# A minibinder against Colwellia FagA

## The starting design

The target was the FagA protein from Colwellia, or possibly one domain of it, and the binder was a 94-residue helical minibinder. Every complex described here was modelled, and every binding outcome was predicted from those models rather than measured.

Target sequence: MYDNENHLQWGLCVIFTYFEIQTTAINSVRQKVRYAEDEDNPQLLSFWLMAEQTLFTASDINVSEDARWQLYQGQFRLLLDAICDNLLSEHWRQLCLDNIYRPLTDLNRISQCEASKKRLRHLWLELNITSQYFHC

Starting binder: MSALKSLTKKFFRPFKQNGQLKIIAKIFSEAILEVYEKLKKKYGNGKISEEDLKELVKEVIKEISDDDDDSEDSVELLSDFFLYFIFALQAAIQ

The binder lay against a largely helical, hydrophobic surface. From its helix 1, F11 and F15 covered target F47, M50, A51, T54 and L55. Helix 2 ran from target F47 past A25 and I21 to E20, which formed a salt bridge with binder K38. Helix 4 rested on target C13, V14, T17, Y18 and I21.

Each step made several substitutions in the parent, the best binder up to that point.

## Around target F47, E20 and V14

Step 1 made K10S, F15M and N18Q. K10 had grazed target T54, F15 had covered target F47, M50, A51 and T54, and N18 had touched target M50. Predicted affinity was compromised, and the parent was kept. S10 and Q18 retained their partners, but M15 no longer reached target T54. Despite new contacts elsewhere, a flexible methionine may have filled this broad patch less well than a ring.

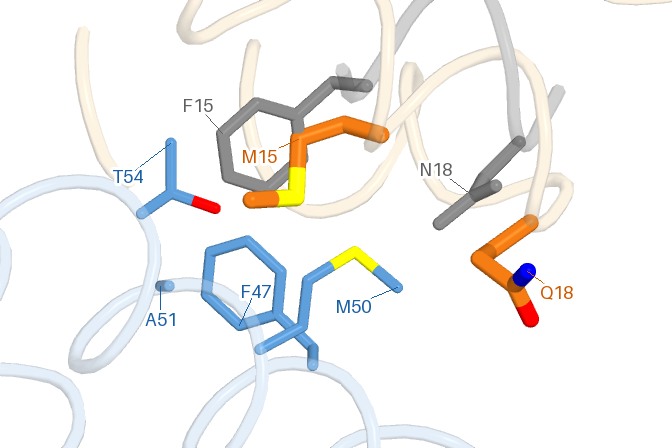
F15M and N18Q beside target F47, M50, A51 and T54, with old side chains gray, new ones orange and target residues blue. Each close-up shows one of several predicted models, with close polar atoms joined by dashes; the text goes by what most predictions agree on, which may be fewer bonds.

Step 2 tried L4M and V35F, where L4 had packed on target Y18 and V35 on target E20 and I21. As far as predicted binding went, the pair was detrimental and was dropped. M4 added target V14 and F35 added target T17, but binder K38 lost its salt bridge, and binder L7 and E34 also lost contacts. The bulky ring may have displaced its neighbours on helix 2.

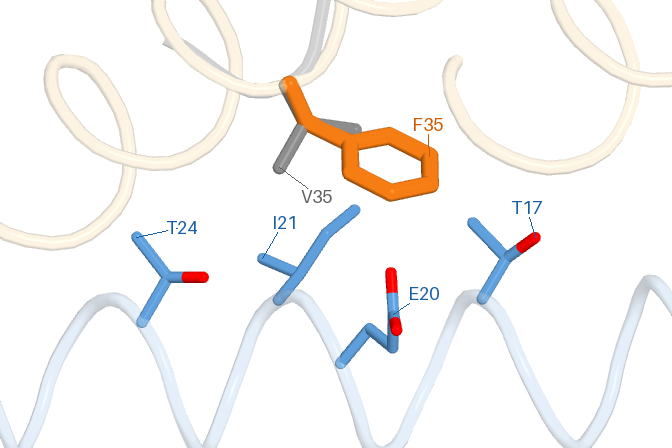
V35F with target T17, E20, I21 and T24.

Step 3 combined I32A and Q90V. I32 had touched target I21, while Q90 had packed on target C13 and V14 and hydrogen-bonded to T17. Grafting these onto the parent improved its modelled grip, and the variant became the parent. A32 still touched target I21. V90 gave up the hydrogen bond but reached target W10, and binder L89 met target T17. Valine plausibly suited this nonpolar patch, though either substitution could have been responsible.

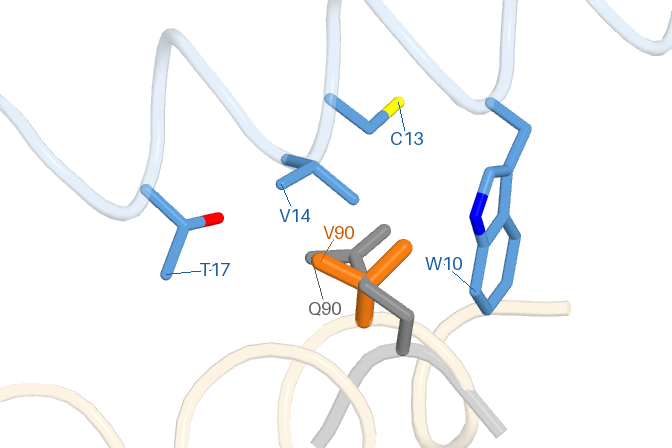
Q90V with target W10, C13, V14 and T17.

Step 4 introduced N18Q, Q20F and I24T. N18 had touched target M50, and both Q20 and I24 had rested on target F47. Predicted affinity was higher than the parent's, and all three were carried forward. F20 spread across target Q43, S46, F47 and M50, Q18 kept its partner, and binder T24 only brushed target F47. Binder T8 also gained a hydrogen bond to target Y18. The new ring's wider coverage was the likeliest benefit, although it was not tested alone.

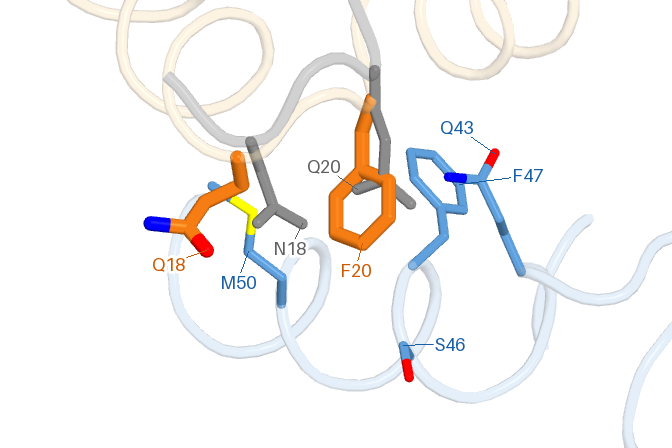
Q20F and N18Q with target Q43, S46, F47 and M50.

## Facing target I21, A25 and L55

Step 5 made I23L, A32Y and V35T along helix 2. I23 had packed on target F47, A32 on target I21, and V35 on target E20 and I21. For this binder, predicted association was strongly disfavored, and the parent stayed. No reliable pose emerged. Tyrosine may have been too large beside target I21, and threonine put a hydroxyl into a nonpolar contact.

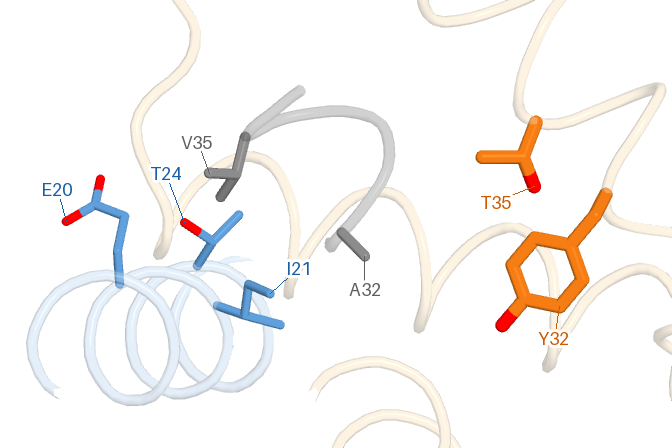
A32Y and V35T laid onto the parent's pose, with target E20, I21 and T24.

Step 6 paired T8M with F82V. T8 had hydrogen-bonded to target Y18, and F82 had packed on target Y18 and I21. The pair was predicted to be very detrimental to binding and was discarded. The binder moved, and neither new residue held a steady contact. Shrinking the ring may have removed support for helix 4.

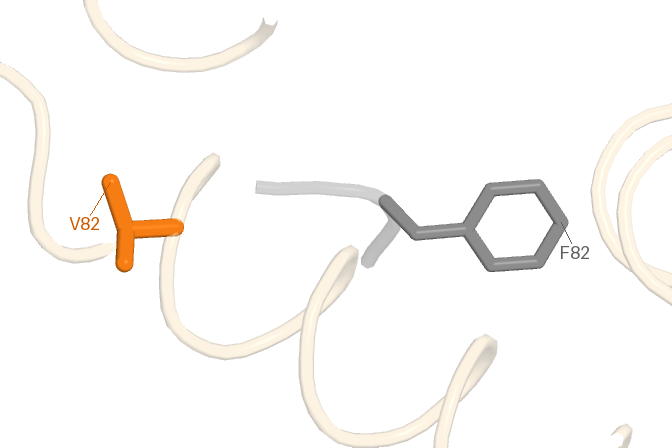
F82V, with the parent laid onto the new pose and no target residue near enough to draw.

Step 7 tried F11A, A31T and I93N. F11 had covered target T54 and L55, A31 had sat against target T24 and A25, and I93 had made no lasting contact. Predicted affinity was badly compromised, so none was kept. The model gave no dependable placement. Alanine probably left a gap where the ring had been, while branched threonine may have crowded a close approach between helices.

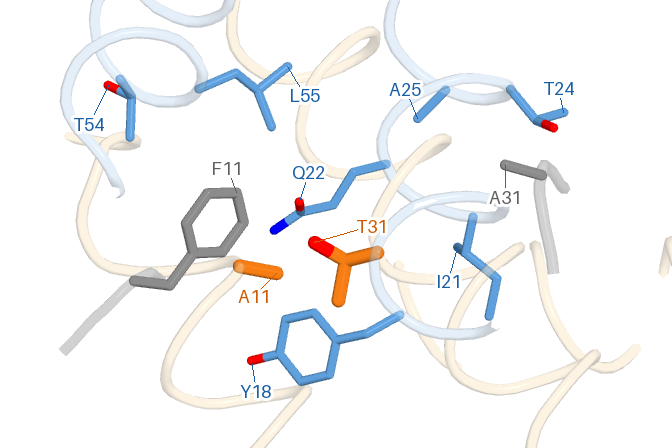
F11A and A31T laid onto the parent's pose, with target Y18, I21, Q22, T24, A25, T54 and L55.

Step 8 brought L7V, F11Y and F28Y. L7 had grazed target Y18, F11 had lain on target T54 and L55, and F28 on target Q22 and A25. For predicted binding, the set was severely detrimental, and the parent remained. The complex could not be placed with confidence. Each tyrosine added a hydroxyl, which is costly to bury without a partner and may have spoiled the packing.

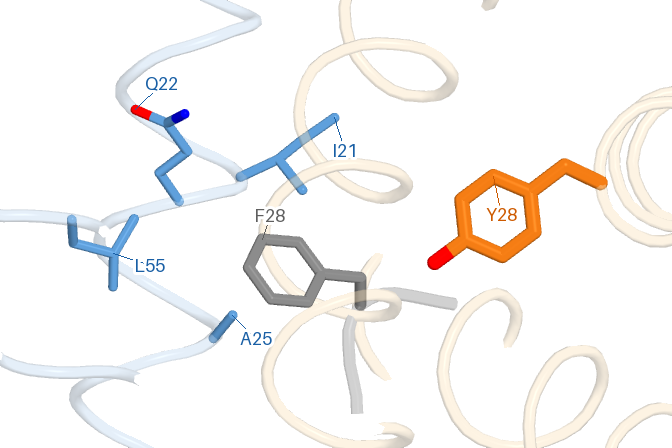
F28Y laid onto the parent's pose, with target I21, Q22, A25 and L55.

Step 9 made Q18E and E34A, at positions that had touched target M50 and target T24 respectively. Grafting them onto the parent greatly loosened its modelled grip, and they were dropped. There was no trustworthy pose, and these modest contacts did not explain so large a loss.

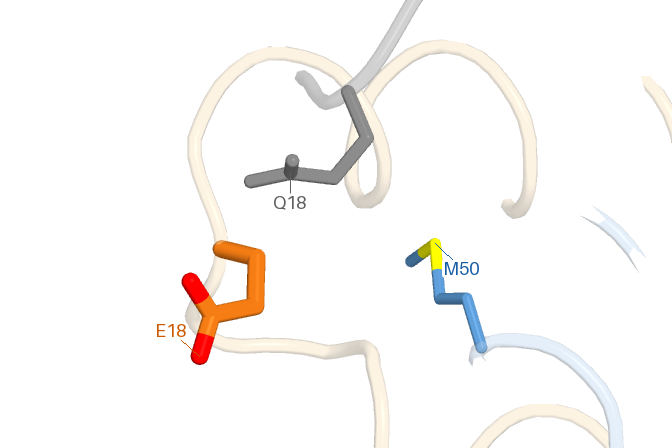
Q18E laid onto the parent's pose, with target M50.

## Along target M50, F47 and Y18

Step 10 combined T8I, Q18E and A91L. T8 had hydrogen-bonded to target Y18, Q18 had touched target M50, and A91 had no steady partner. Predicted affinity was similar to the parent's, and the parent was retained. E18 still packed on target M50, while I8 and L91 made no stable contact. The hydrogen bond therefore looked dispensable. Glutamate was tolerated here, casting suspicion on E34A in step 9.

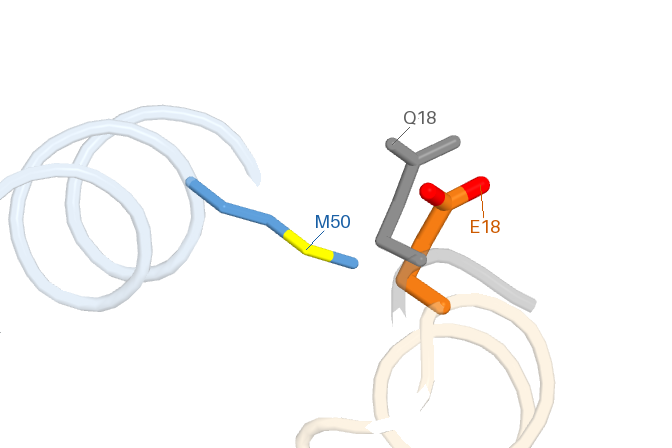
Q18E beside target M50.

Step 11 tried P14E, F15L and F28M. P14 had brushed target M50, F15 had spanned target F47, M50, A51 and T54, and F28 had met target Q22 and A25. Association was computed to be heavily disfavored relative to the parent, which stayed. The binder shifted, leaving all three new residues without steady partners. Removing two central rings probably undermined the hydrophobic face, although replacing proline could also have reshaped helix 1.

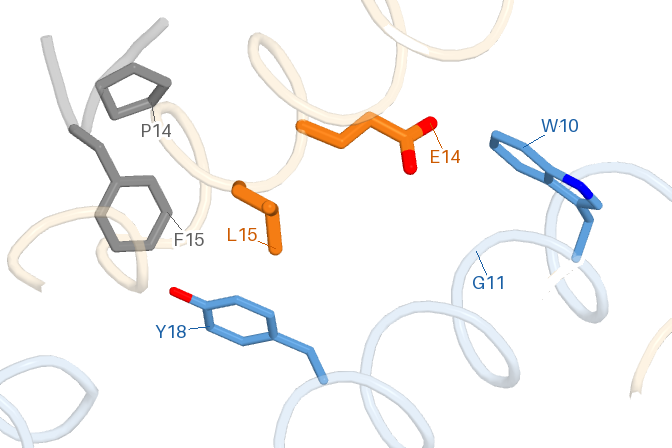
F15L and P14E, with the parent laid onto the new pose and target W10, G11 and Y18 drawn.

Step 12 made T8M, I23S and E30H. T8 had hydrogen-bonded to target Y18, I23 had packed on target F47, and E30 had grazed target K32. The set was predicted to be detrimental to binding and was not adopted. M8 packed on target Y18 and S23 still touched target F47, but H30 and binder I27 were out of contact with target K32. Serine's smaller surface, or the loss of an acid near that lysine, may account for the decline.

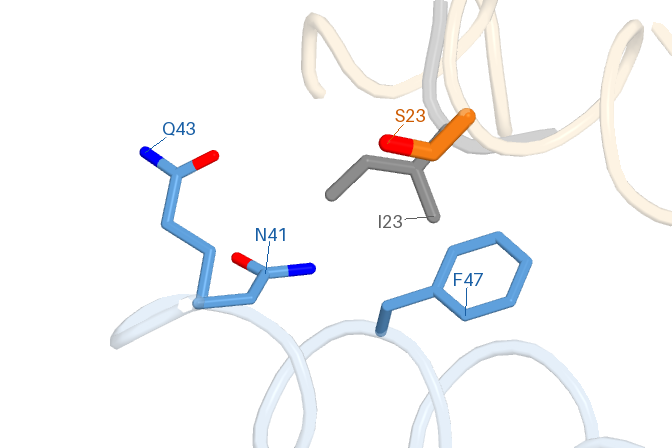
I23S with target N41, Q43 and F47.

Step 13 introduced T24L, F87G and A91S. Binder T24 had skimmed target F47, F87 had packed on target V14, and A91 had no regular contact. Predicted affinity was severely compromised, and the parent stood. No convincing pose was found. Glycine both removes a side chain and destabilizes helices, which made it the chief suspect, especially as position 24 had earlier held the similarly sized isoleucine.

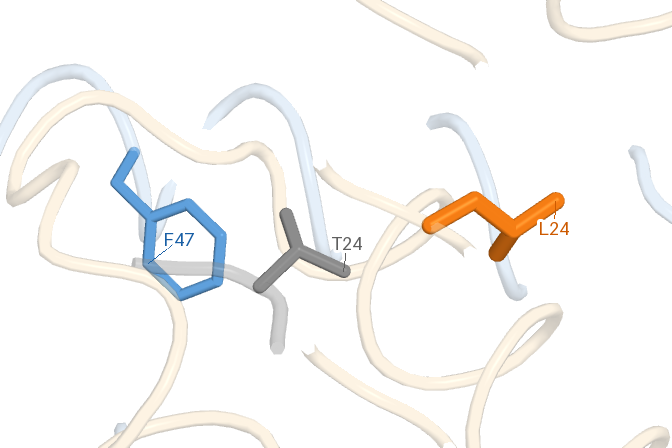
T24L laid onto the parent's pose, with target F47.

Step 14 paired F82V and I86T on helix 4. F82 had covered target Y18 and I21, and I86 had covered target V14, T17 and Y18. As far as modelled binding went, the pair was highly detrimental and was rejected. The binder's placement was unresolved. Both substitutions reduced hydrophobic bulk, and the shared F82V made this result consistent with step 6.

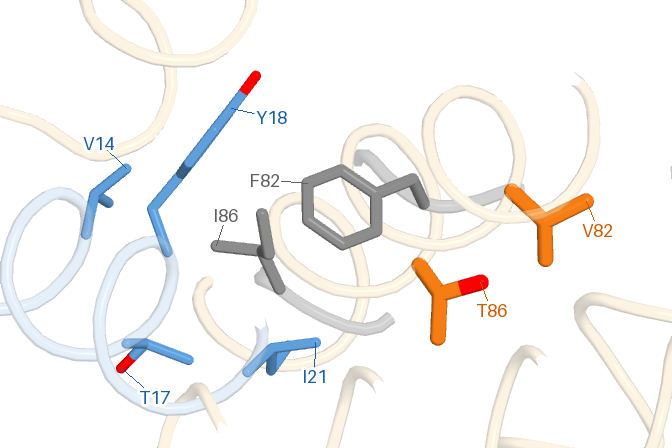
I86T and F82V laid onto the parent's pose, with target V14, T17, Y18 and I21.

## The faces of helices 2 and 4

Step 15 made I27V and V35I. I27 had touched target A25, V29, K32 and F47, and V35 had touched target E20 and I21. Adding these to the parent sharply loosened its predicted grip, so neither was kept. V27 lost target K32, I35 kept its partners, and binder T8 lost its hydrogen bond. These small differences hardly explained the drop, though they may indicate a tight fit along helix 2.

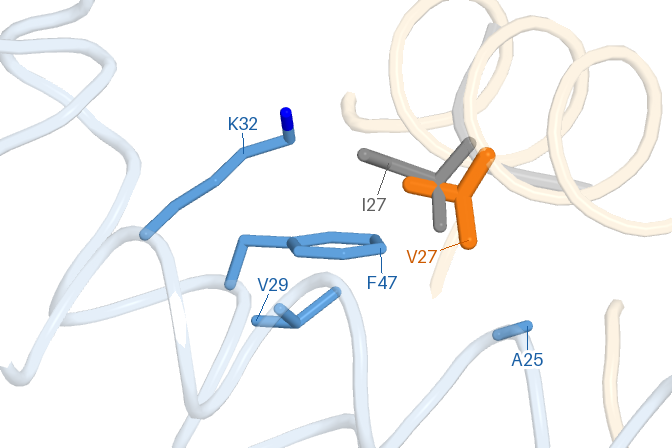
I27V with target A25, V29, K32 and F47.

Step 16 tried T8N, I23V and F82I. T8 had hydrogen-bonded to target Y18, I23 had rested on target F47, and F82 on target Y18 and I21. Predicted affinity was far lower than the parent's, and the variant was set aside. The binder changed position, and none of the new residues kept a steady contact. Every variant with a smaller residue at 23 or 82 had fared worse, suggesting that bulk mattered, though neither position was changed alone.

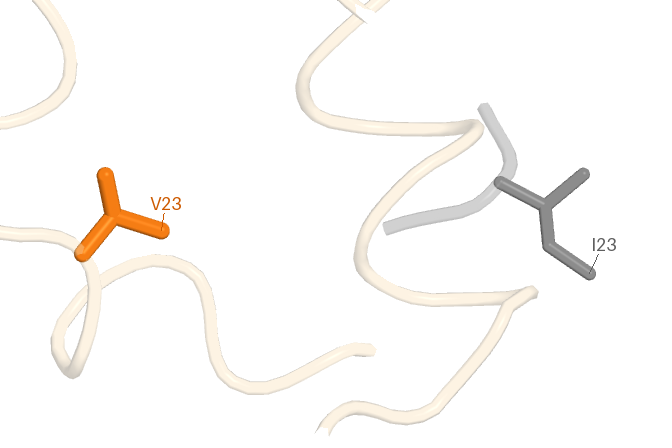
I23V, with the parent laid onto the new pose and no target residue close enough to draw.

Step 17 combined F28M, A31N and Q94I. F28 had packed on target Q22 and A25, A31 on target T24 and A25, and Q94 had grazed target W10. For this binder, predicted association was strongly disfavored, and the parent was unchanged. The model settled on no clear pose. Methionine lacked the ring's flat surface, and asparagine, like threonine earlier, may have been too large and polar for position 31.

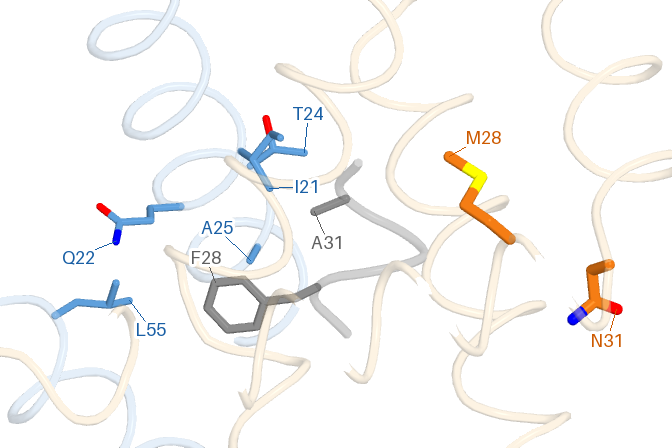
F28M and A31N laid onto the parent's pose, with target I21, Q22, T24, A25 and L55.

Step 18 made F28W, L39Q and G46L. F28 had packed on target Q22 and A25, whereas L39 and the loop residue G46 had no steady partners. The set was predicted to be beneficial for binding and became the parent. W28 kept the packing and hydrogen-bonded to target Q22, Q39 hydrogen-bonded to target E20, and L46 made no stable contact. Tryptophan's ring NH may have reached a partner that tyrosine's hydroxyl could not, though credit could not be divided among the substitutions. In this model, helix 4 met the target through F85, L89 and I93.

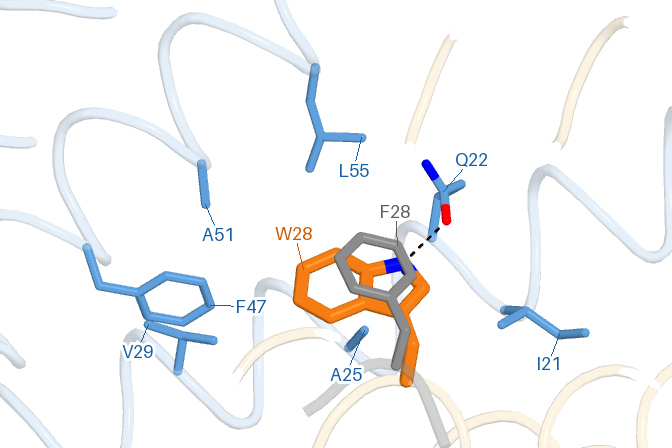
F28W with target I21, Q22, A25, V29, F47, A51 and L55.

Step 19 tried T8M, P14E and L89I. T8 now had no steady contact, P14 had brushed target M50 and T54, and L89 had packed on target W10, C13 and V14. Predicted affinity was greatly compromised, and the parent was kept. The binder shifted, with M8 grazing target W10, E14 unpartnered and I89 trading target C13 for T17. Binder F11 lost target Q22 and T54. Both variants carrying P14E had moved, hinting that the proline helped position helix 1.

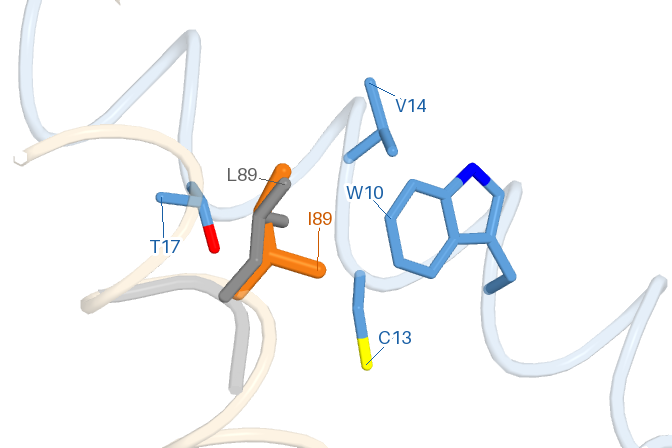
L89I with target W10, C13, V14 and T17.

## What this target wants from a binder

The best design came from step 18 and carried N18Q, Q20F, I24T, F28W, I32A, L39Q, G46L and Q90V. It was predicted to bind far better than the starting design, with a confidently modelled interface.

Final binder: MSALKSLTKKFFRPFKQQGFLKITAKIWSEAALEVYEKQKKKYGNLKISEEDLKELVKEVIKEISDDDDDSEDSVELLSDFFLYFIFALVAAIQ

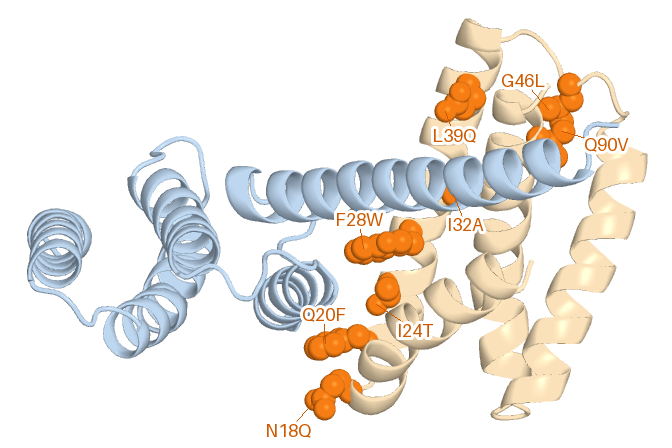
The final complex, with the target pale blue, the binder pale orange and side chains that differ from the start as orange spheres.

Since substitutions always came in groups, preferences at single positions remain inferences. The predictions favored an aromatic center: binder F11 over target T54 and L55, binder F15 and F20 around target F47 and M50, and binder W28 against target Q22 and A25. Along helix 2 they favored isoleucine at 23 and 27, alanine at 31 and 32, and valine at 35. Helix 4 favored hydrophobic side chains, finally F85, L89 and I93, along the stretch from target W10 to I21. Polar groups fitted where they had partners, as with binder W28 at target Q22 and binder Q39 at target E20.

The predictions argued against shrinking the binder's rings at 11, 15, 28 or 82, enlarging 31 or 35, putting tyrosine at 11, 28 or 32, and placing glycine within helix 4. They also favored leaving binder P14 and E34 alone, despite their modest contacts.